# Editing a minibinder against V-type ATP synthase subunit F

The target was V-type ATP synthase subunit F from Persephonella.

Target sequence: MRIVVFGNEDETAGFSLAGVDTVEVDQKSFVQKFQEIYEREDVGIIVITDRFFDLFQKNFYEKMRKKAVPAVIFIPSFDGIHMKKSLKEFVADVIGIKI

Starting binder sequence: SNEEEKYKKRIKEAIEIAKELIEIAKEKLKEYKKNHPDELAKEIEKTIKRSKKAVEKIKKEVDKVKKKKIKKLLALAYLLIALLMYHIKAIKNN

Here is the predicted structure of the unmutated complex.
């Protein structure tokens, strides 16, 4: 199962050093580059930093909400300024369990 | 430095959440395995084992890590959270 991380330059540099496949994007390129990847059969998990949450919701949510694969998982952006809630609240919402 | 300390705090926060997610994953796996001793159960068990080791490694490194490697460590912590969330959700959907 392949994991691909979408993030900005700093984020992809960090994940690349950790040995994870990455796609570097910004607000202008996210939609086009995500379009190229989300239908690939060999990608099981897509991780997206939350600076791109609104673009994902607008352009891909409806297309992907019924698909079991790939799983799309959001994580905080490295600069921390895009988070609308605490990491703890964010995680609890994702898994549907209070932590 | 101020920036370095902000990253270290975020790594430590992520690790505490990962520890909570490991306990949740263990609990969910225990229930799931009662009726589903399958490939998903084996995969989650491996993830729990690897995640425990990763948490300990990051805990040992976070206070020693230099600027060049701090973003790598944050990436590892967030990847750990992402994978644990993925598996917890996978149990819920099966």
């Amino acid at each position: 199962m392949r994991i691909v991380v979408f993030g900005n330059e700093d984020e992809t540099a960090g994940f690349s050093l950790a040995g994870v496949d990455t796609v570097e994007v910004d607000q202008k390129s996210f939609v086009q580059k995500f379009q190229e990847i989300y239908e690939r059969e060999d990608v099981g998990i897509i991780v997206i930093t939350d600076r791109f949450f609104d673009l994902f919701q607008k352009n891909f949510y409806e297309k992907m909400r019924k698909k079991a694969v790939p799983a799309v998982i959001f994580i905080p952006s490295f600069d921390g300024i895009h988070m609308k809630k605490s990491l703890k609240e964010f995680v609890a919402d994702v898994i549907g369990i209070k932590i | 430095s101020n920036e370095e300390e902000k990253y270290k705090k975020r790594i430590k926060e992520a690790i505490e959440i990962a520890k909570e997610l490991i306990e949740i994953a263990k609990e969910k796996l225990k229930e799931y395995k009662k009726n589903h001793p399958d490939e998903l159960a084996k995969e989650i068990e491996k993830t729990i084992k690897r995640s425990k080791k990763a948490v300990e490694k990051i805990k040992k490194e976070v206070d020693k890590v230099k600027k060049k490697k701090i973003k790598k460590l944050l990436a590892l912590a967030y990847l750990l959270i992402a994978l644990l969330m993925y598996h917890i959700k996978a149990i819920k959907n099966n």

Every structure and binding effect described here was computed, and none was measured.

## Trial 1: E20R, M85W and Y86W

We began with E20R, M85W and Y86W, and predicted affinity decreased sharply. The variant could not be placed reliably on the target. In the binder's third helix, Met85 had rested against the target's Val91, Val94 and Ile95, and Tyr86 against its Met1, Ile45, Ala71 and Ile73. Neighboring tryptophans may have overfilled this greasy surface, though we cannot exclude the charge reversal at binder position 20, near the target's Lys88. The starting design remained the running best.

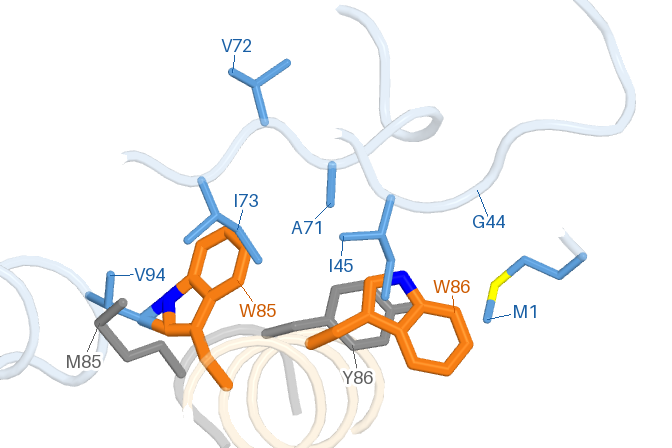
M85W and Y86W near the target's Ile45, Ile73 and Val94, with old side chains in gray, new ones in orange and target residues in blue. Dashes in these pictures mark polar contacts in a single prediction; the discussion ignores those that don't recur across predictions.

## Trial 2: L74V, Y86I and K92L

Next came L74V, Y86I and K92L, which finished level with the running best in the prediction and were not kept. The binder's Val74 still met the target's Phe78. Its Ile86 held the target's Ile45 and Ile73 but let go of Met1 and Ala71. Its Leu92 traded a hydrogen bond to the backbone of the target's Ile95 for packing against Ile97. These hydrophobic replacements seemed tolerable, although gains and losses may have canceled.

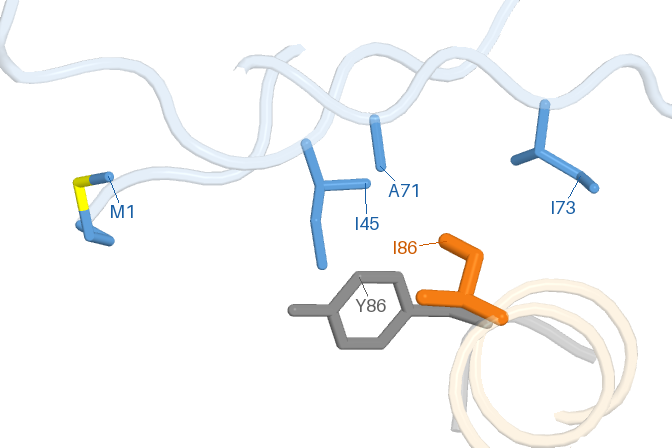
Y86I beside the target's Met1, Ile45, Ala71 and Ile73.

## Trial 3: L74A, L76A and L83V

With L74A, L76A and L83V, the design was far inferior by the score. All shortened leucines in the binder's third helix. Ala74 no longer reached the target's Phe78, Ala76 lost the target's Ala18, and Val83 only grazed the target's Ile3. Less buried hydrophobic surface was the likely cost, but we cannot divide it among the edits.

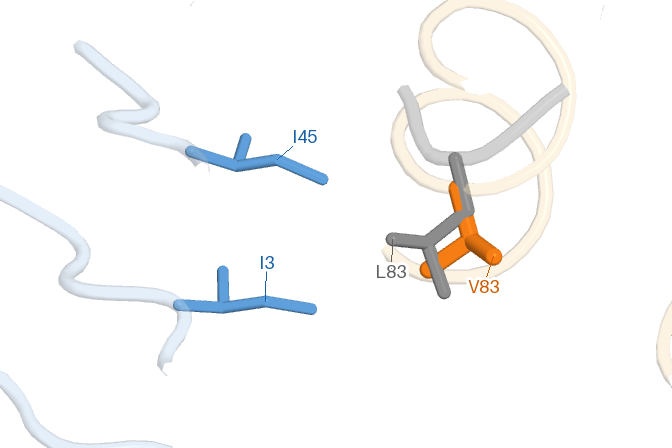
L83V near the target's Ile3 and Ile45.

## Trial 4: K92N

K92N left predicted affinity essentially unchanged and was set aside. Like the lysine, the binder's Asn92 formed a hydrogen bond to the backbone of the target's Ile95. A neutral amide can donate such a bond, so the positive charge appeared unnecessary.

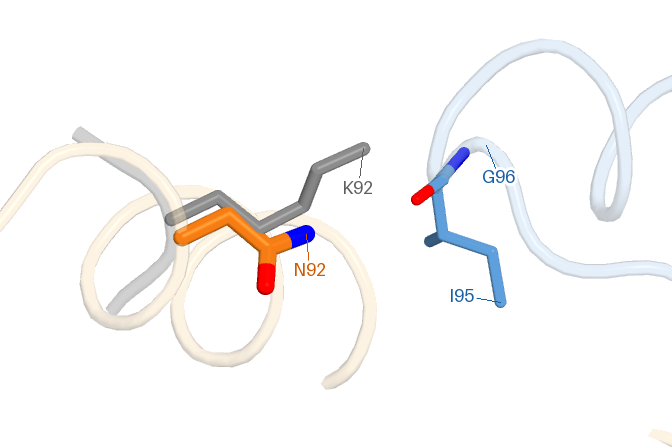
K92N beside the target's Ile95 and Gly96.

## Trial 5: R10W

R10W made the design neither more nor less likely to bind, by the model. Arg10, in the binder's first helix, had hydrogen-bonded to the backbone of the target's Ser77 and Phe78 and leaned on Phe78. Tryptophan gave up those bonds but lay along the target's loop from Phe78 through Asp79 to Gly80. Its broad ring may have compensated for them. Arginine stayed.

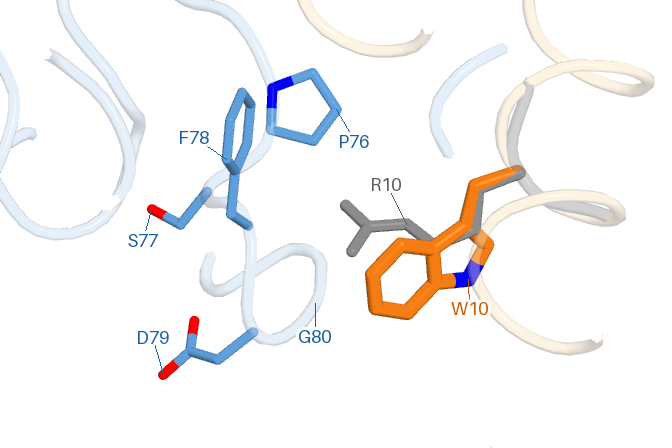
R10W against the target's loop from Pro76 to Gly80.

## Trial 6: R10V, A14R and A75S

The combination of R10V, A14R and A75S came out far behind in the prediction. The binder's Val10 made no lasting contact with the target, while its Arg14 pressed against the target's Leu87, which alanine had only brushed. Its Ser75 kept the target's Phe15 but lost Gly14. The salt bridge between the binder's Lys71 and the target's Asp10 also disappeared. A short side chain at position 10, crowding at 14 or a hydroxyl in the close fit at 75 could each have contributed.

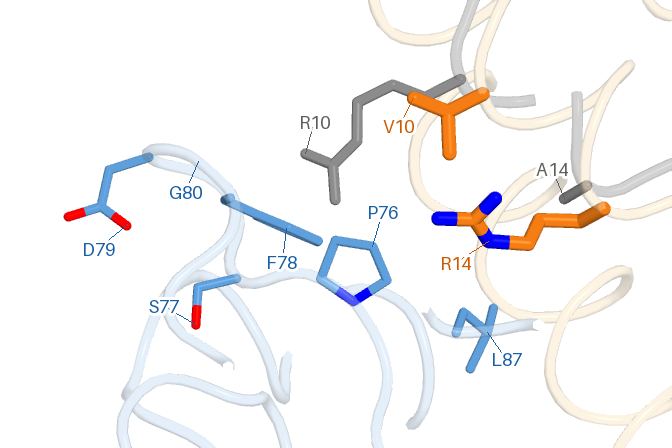
R10V and A14R with the target's Pro76 to Gly80 loop and Leu87.

## Trial 7: L80I, H87Y and K92Q

Then came L80I, H87Y and K92Q, and predicted affinity increased. All were carried forward into the new running best.

Look at what each did in the binder's third helix. Position 80 had no stable target contact before or after. Tyr87 reached the target's Met1, which histidine had not, and Gln92 preserved the hydrogen bond to the backbone of the target's Ile95. Elsewhere, the binder's Tyr7 met the target's Phe78 and its Glu20 met the target's Ile99, while its Glu13 left the target's Leu87. An aromatic ring against methionine is a plausible source of the gain, but no variant tested it alone.

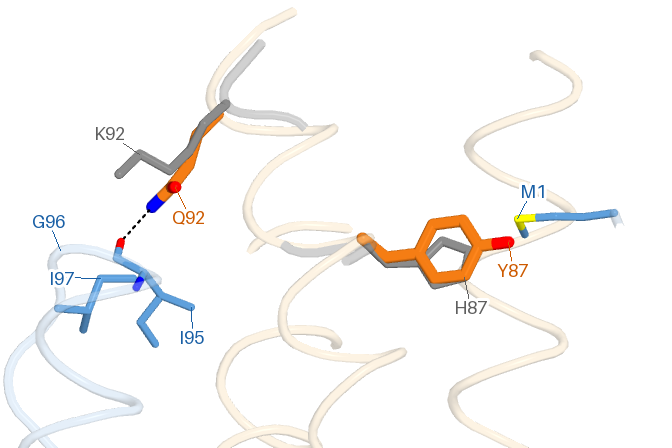
K92Q and H87Y with the target's Met1, Ile95, Gly96 and Ile97.

## Trial 8: E23K

E23K tied with the running best by the score and was dropped. Neither glutamate nor lysine at this spot in the binder's first helix engaged the target consistently, which probably explains why reversing the charge mattered so little.

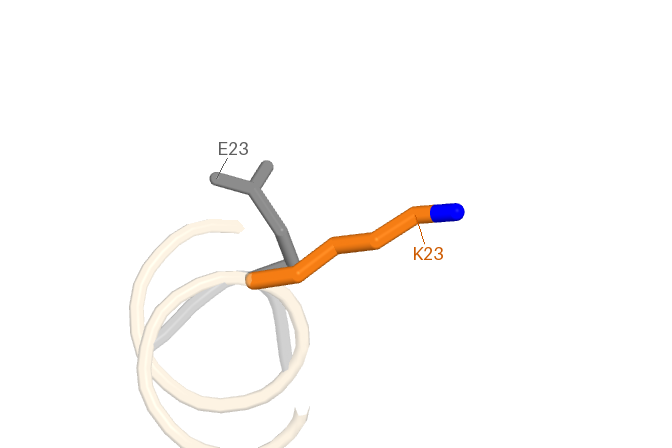
E23K, with no target residue close enough to be drawn.

## Trial 9: L21I

With L21I, predicted affinity held steady, and leucine was retained. Either side chain, in the binder's first helix, sat against the target's Val91. They are equal in size and similarly greasy, so this contact seemed indifferent to where the chain branched.

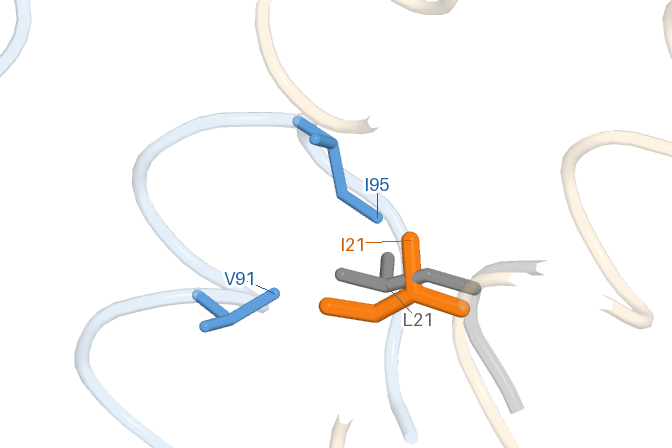
L21I near the target's Val91 and Ile95.

## Trial 10: K28R, A75K and Y78A

K28R, A75K and Y78A made the design much less likely to bind, by the model. No dependable bound arrangement emerged, so we have only the old contacts to reason from. The binder's Lys28 had just skimmed the target's Ile97. Its Ala75 had fitted against the target's helix at Gly14 and Phe15, probably leaving little room for lysine. Its Tyr78 had covered the target's Ile75, Pro76 and Phe78, a span alanine could hardly fill. Crowding, a cavity or both may have been responsible.

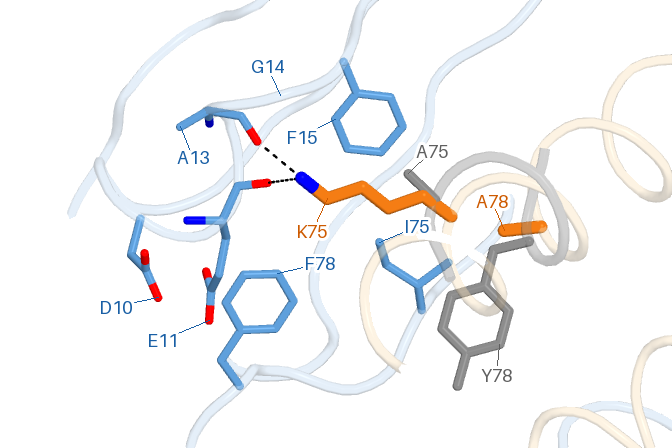
A75K and Y78A near the target's Gly14, Phe15, Ile75 and Phe78.

## Trial 11: R10L, L21A and L74N

Predicted affinity decreased steeply with R10L, L21A and L74N. The binder's Leu10 touched the target's Pro76 but could not replace arginine's hydrogen bond to the loop backbone. Its Ala21 fell short of the target's Val91, and its polar Asn74 lost the target's Phe78. The binder's Tyr78 also shifted off that ring, toward the target's Phe15 and Leu87. A loosened grip around the target's Phe78 is one reasonable reading, though the edits were not separated.

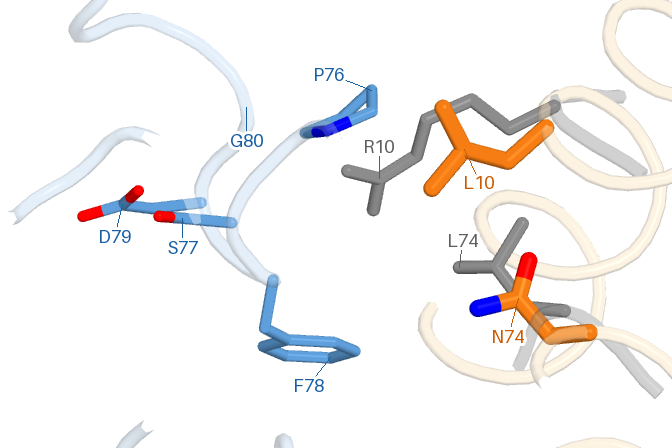
R10L and L74N around the target's Pro76 to Gly80 loop.

## Trial 12: K71L

K71L came out ahead in the prediction and became the running best. Lys71, in the binder's third helix, had formed a salt bridge with the target's Asp10. Leucine gave up the charge pairing, stayed against Asp10 and added packing on the target's Phe78. Farther away, the binder's Glu13 regained the target's Leu87, and its Glu20 lost the target's Ile99.

Why might losing a salt bridge help? Exposed charges are already well served by water, so pairing them often earns little. Covering more of a phenylalanine ring was probably worth more here.

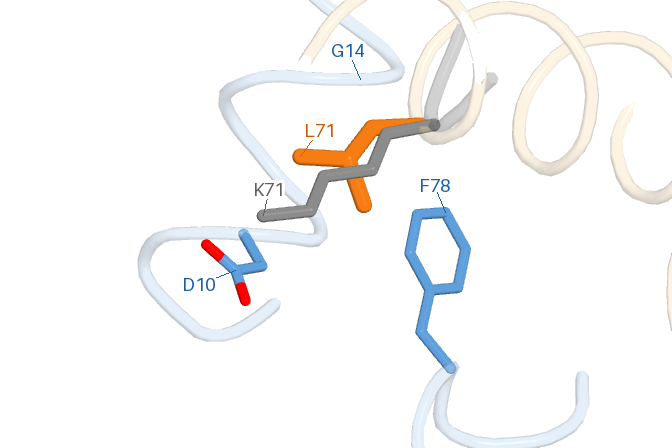
K71L with the target's Asp10, Gly14 and Phe78.

## Trial 13: Y7D, R10I and Q92K

The variant with Y7D, R10I and Q92K was greatly inferior by the score. Its position on the target was too uncertain to assign contacts. The binder's Tyr7 had lain against the target's Phe78, and its Arg10 had hydrogen-bonded to the backbone of the target's Phe78 and Asp79. Aspartate removed a ring and added negative charge near an acidic loop, while isoleucine's side chain cannot form hydrogen bonds. These seemed likelier causes than the binder's Lys92, which had bonded to the target's Ile95 backbone in the starting design.

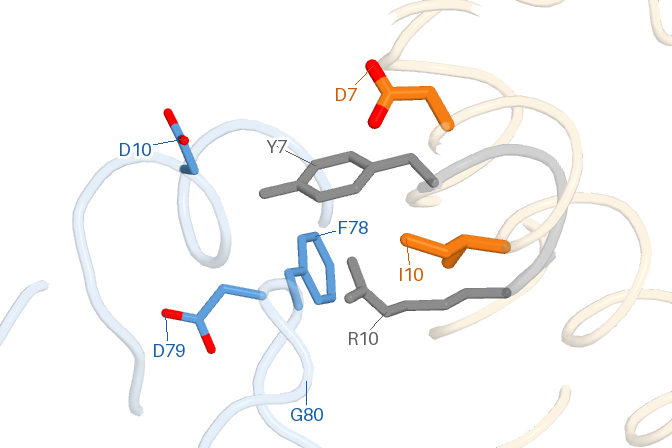
R10I and Y7D, with the variant laid onto the earlier design's pose, near the target's Asp10, Phe78, Asp79 and Gly80.

## Trial 14: E20K

E20K brought no real change in predicted affinity and was not adopted. The binder's Glu20 had only lightly touched the target's Lys88 and Ile99. Lysine lay against Ile99 and hydrogen-bonded to its backbone, but also brought a positive charge close to the target's Lys88. Repulsion may have offset the new contacts.

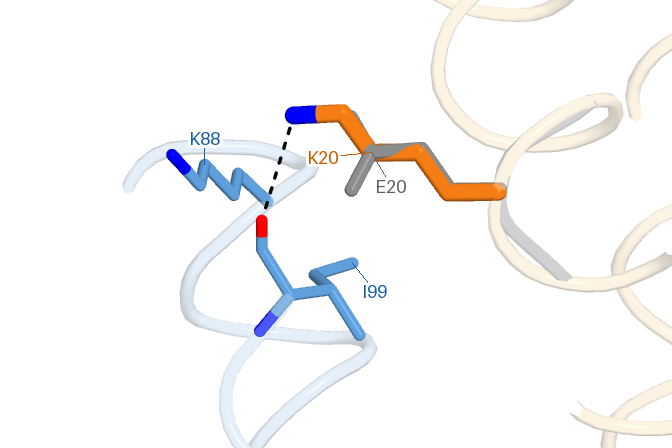
E20K beside the target's Lys88 and Ile99.

## Trial 15: E13P, K72E and L76I

E13P, K72E and L76I together fell far behind in the prediction. The model found no convincing way to dock this variant. The binder's Glu13 had contacted the target's Leu87, its Lys72 the target's Leu17 and Ala18, and its Leu76 that same Ala18. Proline lacks the backbone hydrogen a helix needs and may have distorted the binder's first helix. Glutamate at 72 may also have suited a hydrophobic patch less well than lysine's long carbon chain.

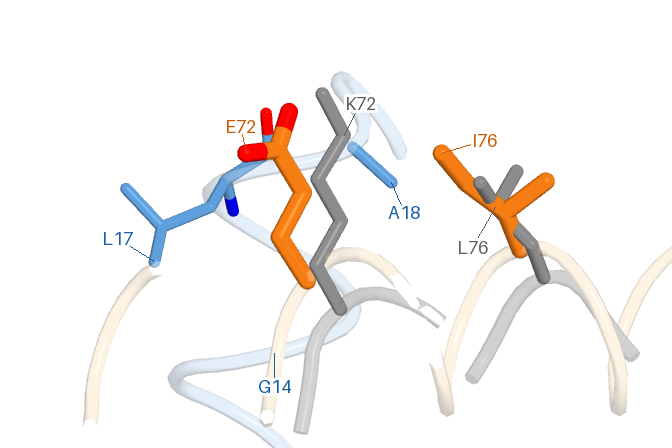
K72E and L76I facing the target's Gly14, Leu17 and Ala18.

## Trial 16: L76I

On its own, L76I was about equal to the running best by the score and was not kept. The binder's Ile76 covered the target's Ala18 as leucine had. This suggested that the previous trial's loss came from E13P, K72E or both.

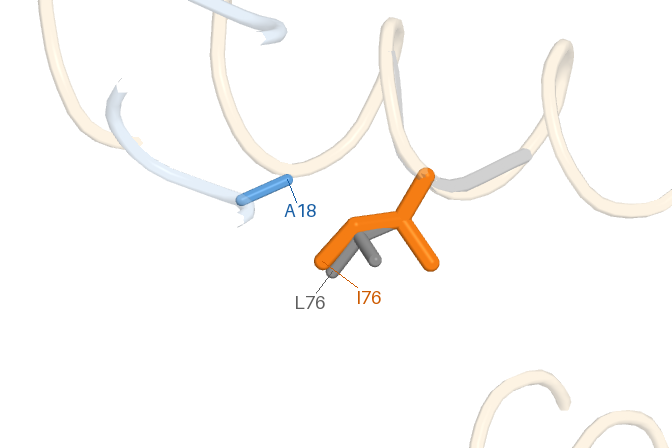
L76I against the target's Ala18.

## The final design

The overall best came from trial 12 and carried K71L, L80I, H87Y and K92Q. It was superior to the starting design by the score, and its interface was predicted with confidence.

Final binder sequence: SNEEEKYKKRIKEAIEIAKELIEIAKEKLKEYKKNHPDELAKEIEKTIKRSKKAVEKIKKEVDKVKKKKILKLLALAYLIIALLMYYIKAIQNN

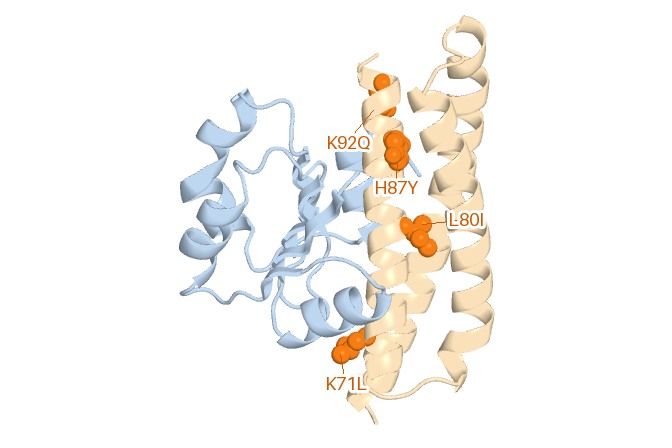
The whole final complex, with the target in pale blue, the binder in pale orange and side chains that differ from the start as orange spheres.

## What this target wants from a binder

The predictions favor hydrophobic cover around the target's Phe78, supplied by the binder's Tyr7, Leu71, Leu74 and Tyr78. At position 71, leucine outranked a salt-bridging lysine. Beside this cluster, binder position 10 appeared to need a large side chain, either arginine for backbone hydrogen bonds or tryptophan for broad packing.

Along the rest of the binder's third helix, the predictions favor a small alanine at 75 against the target's Gly14 and Phe15, and leucine or isoleucine at 76. The binder's Leu83, Tyr86 and Tyr87 covered the target's strands and Met1. Its Ile17, Leu21, Met85 and Ile88 lined the target's helix from Leu87 to Ile95. Binder position 92 accepted several side chains, and charge reversals to lysine at 20 and 23 made little difference.

The warnings are less certain, because every large predicted loss involved several edits. They argue against trimming the binder's contacting leucines or tyrosines to alanine, putting a small aliphatic residue at 10 or a polar one at 74, enlarging 75, pairing tryptophans at 85 and 86, and placing proline within the first helix.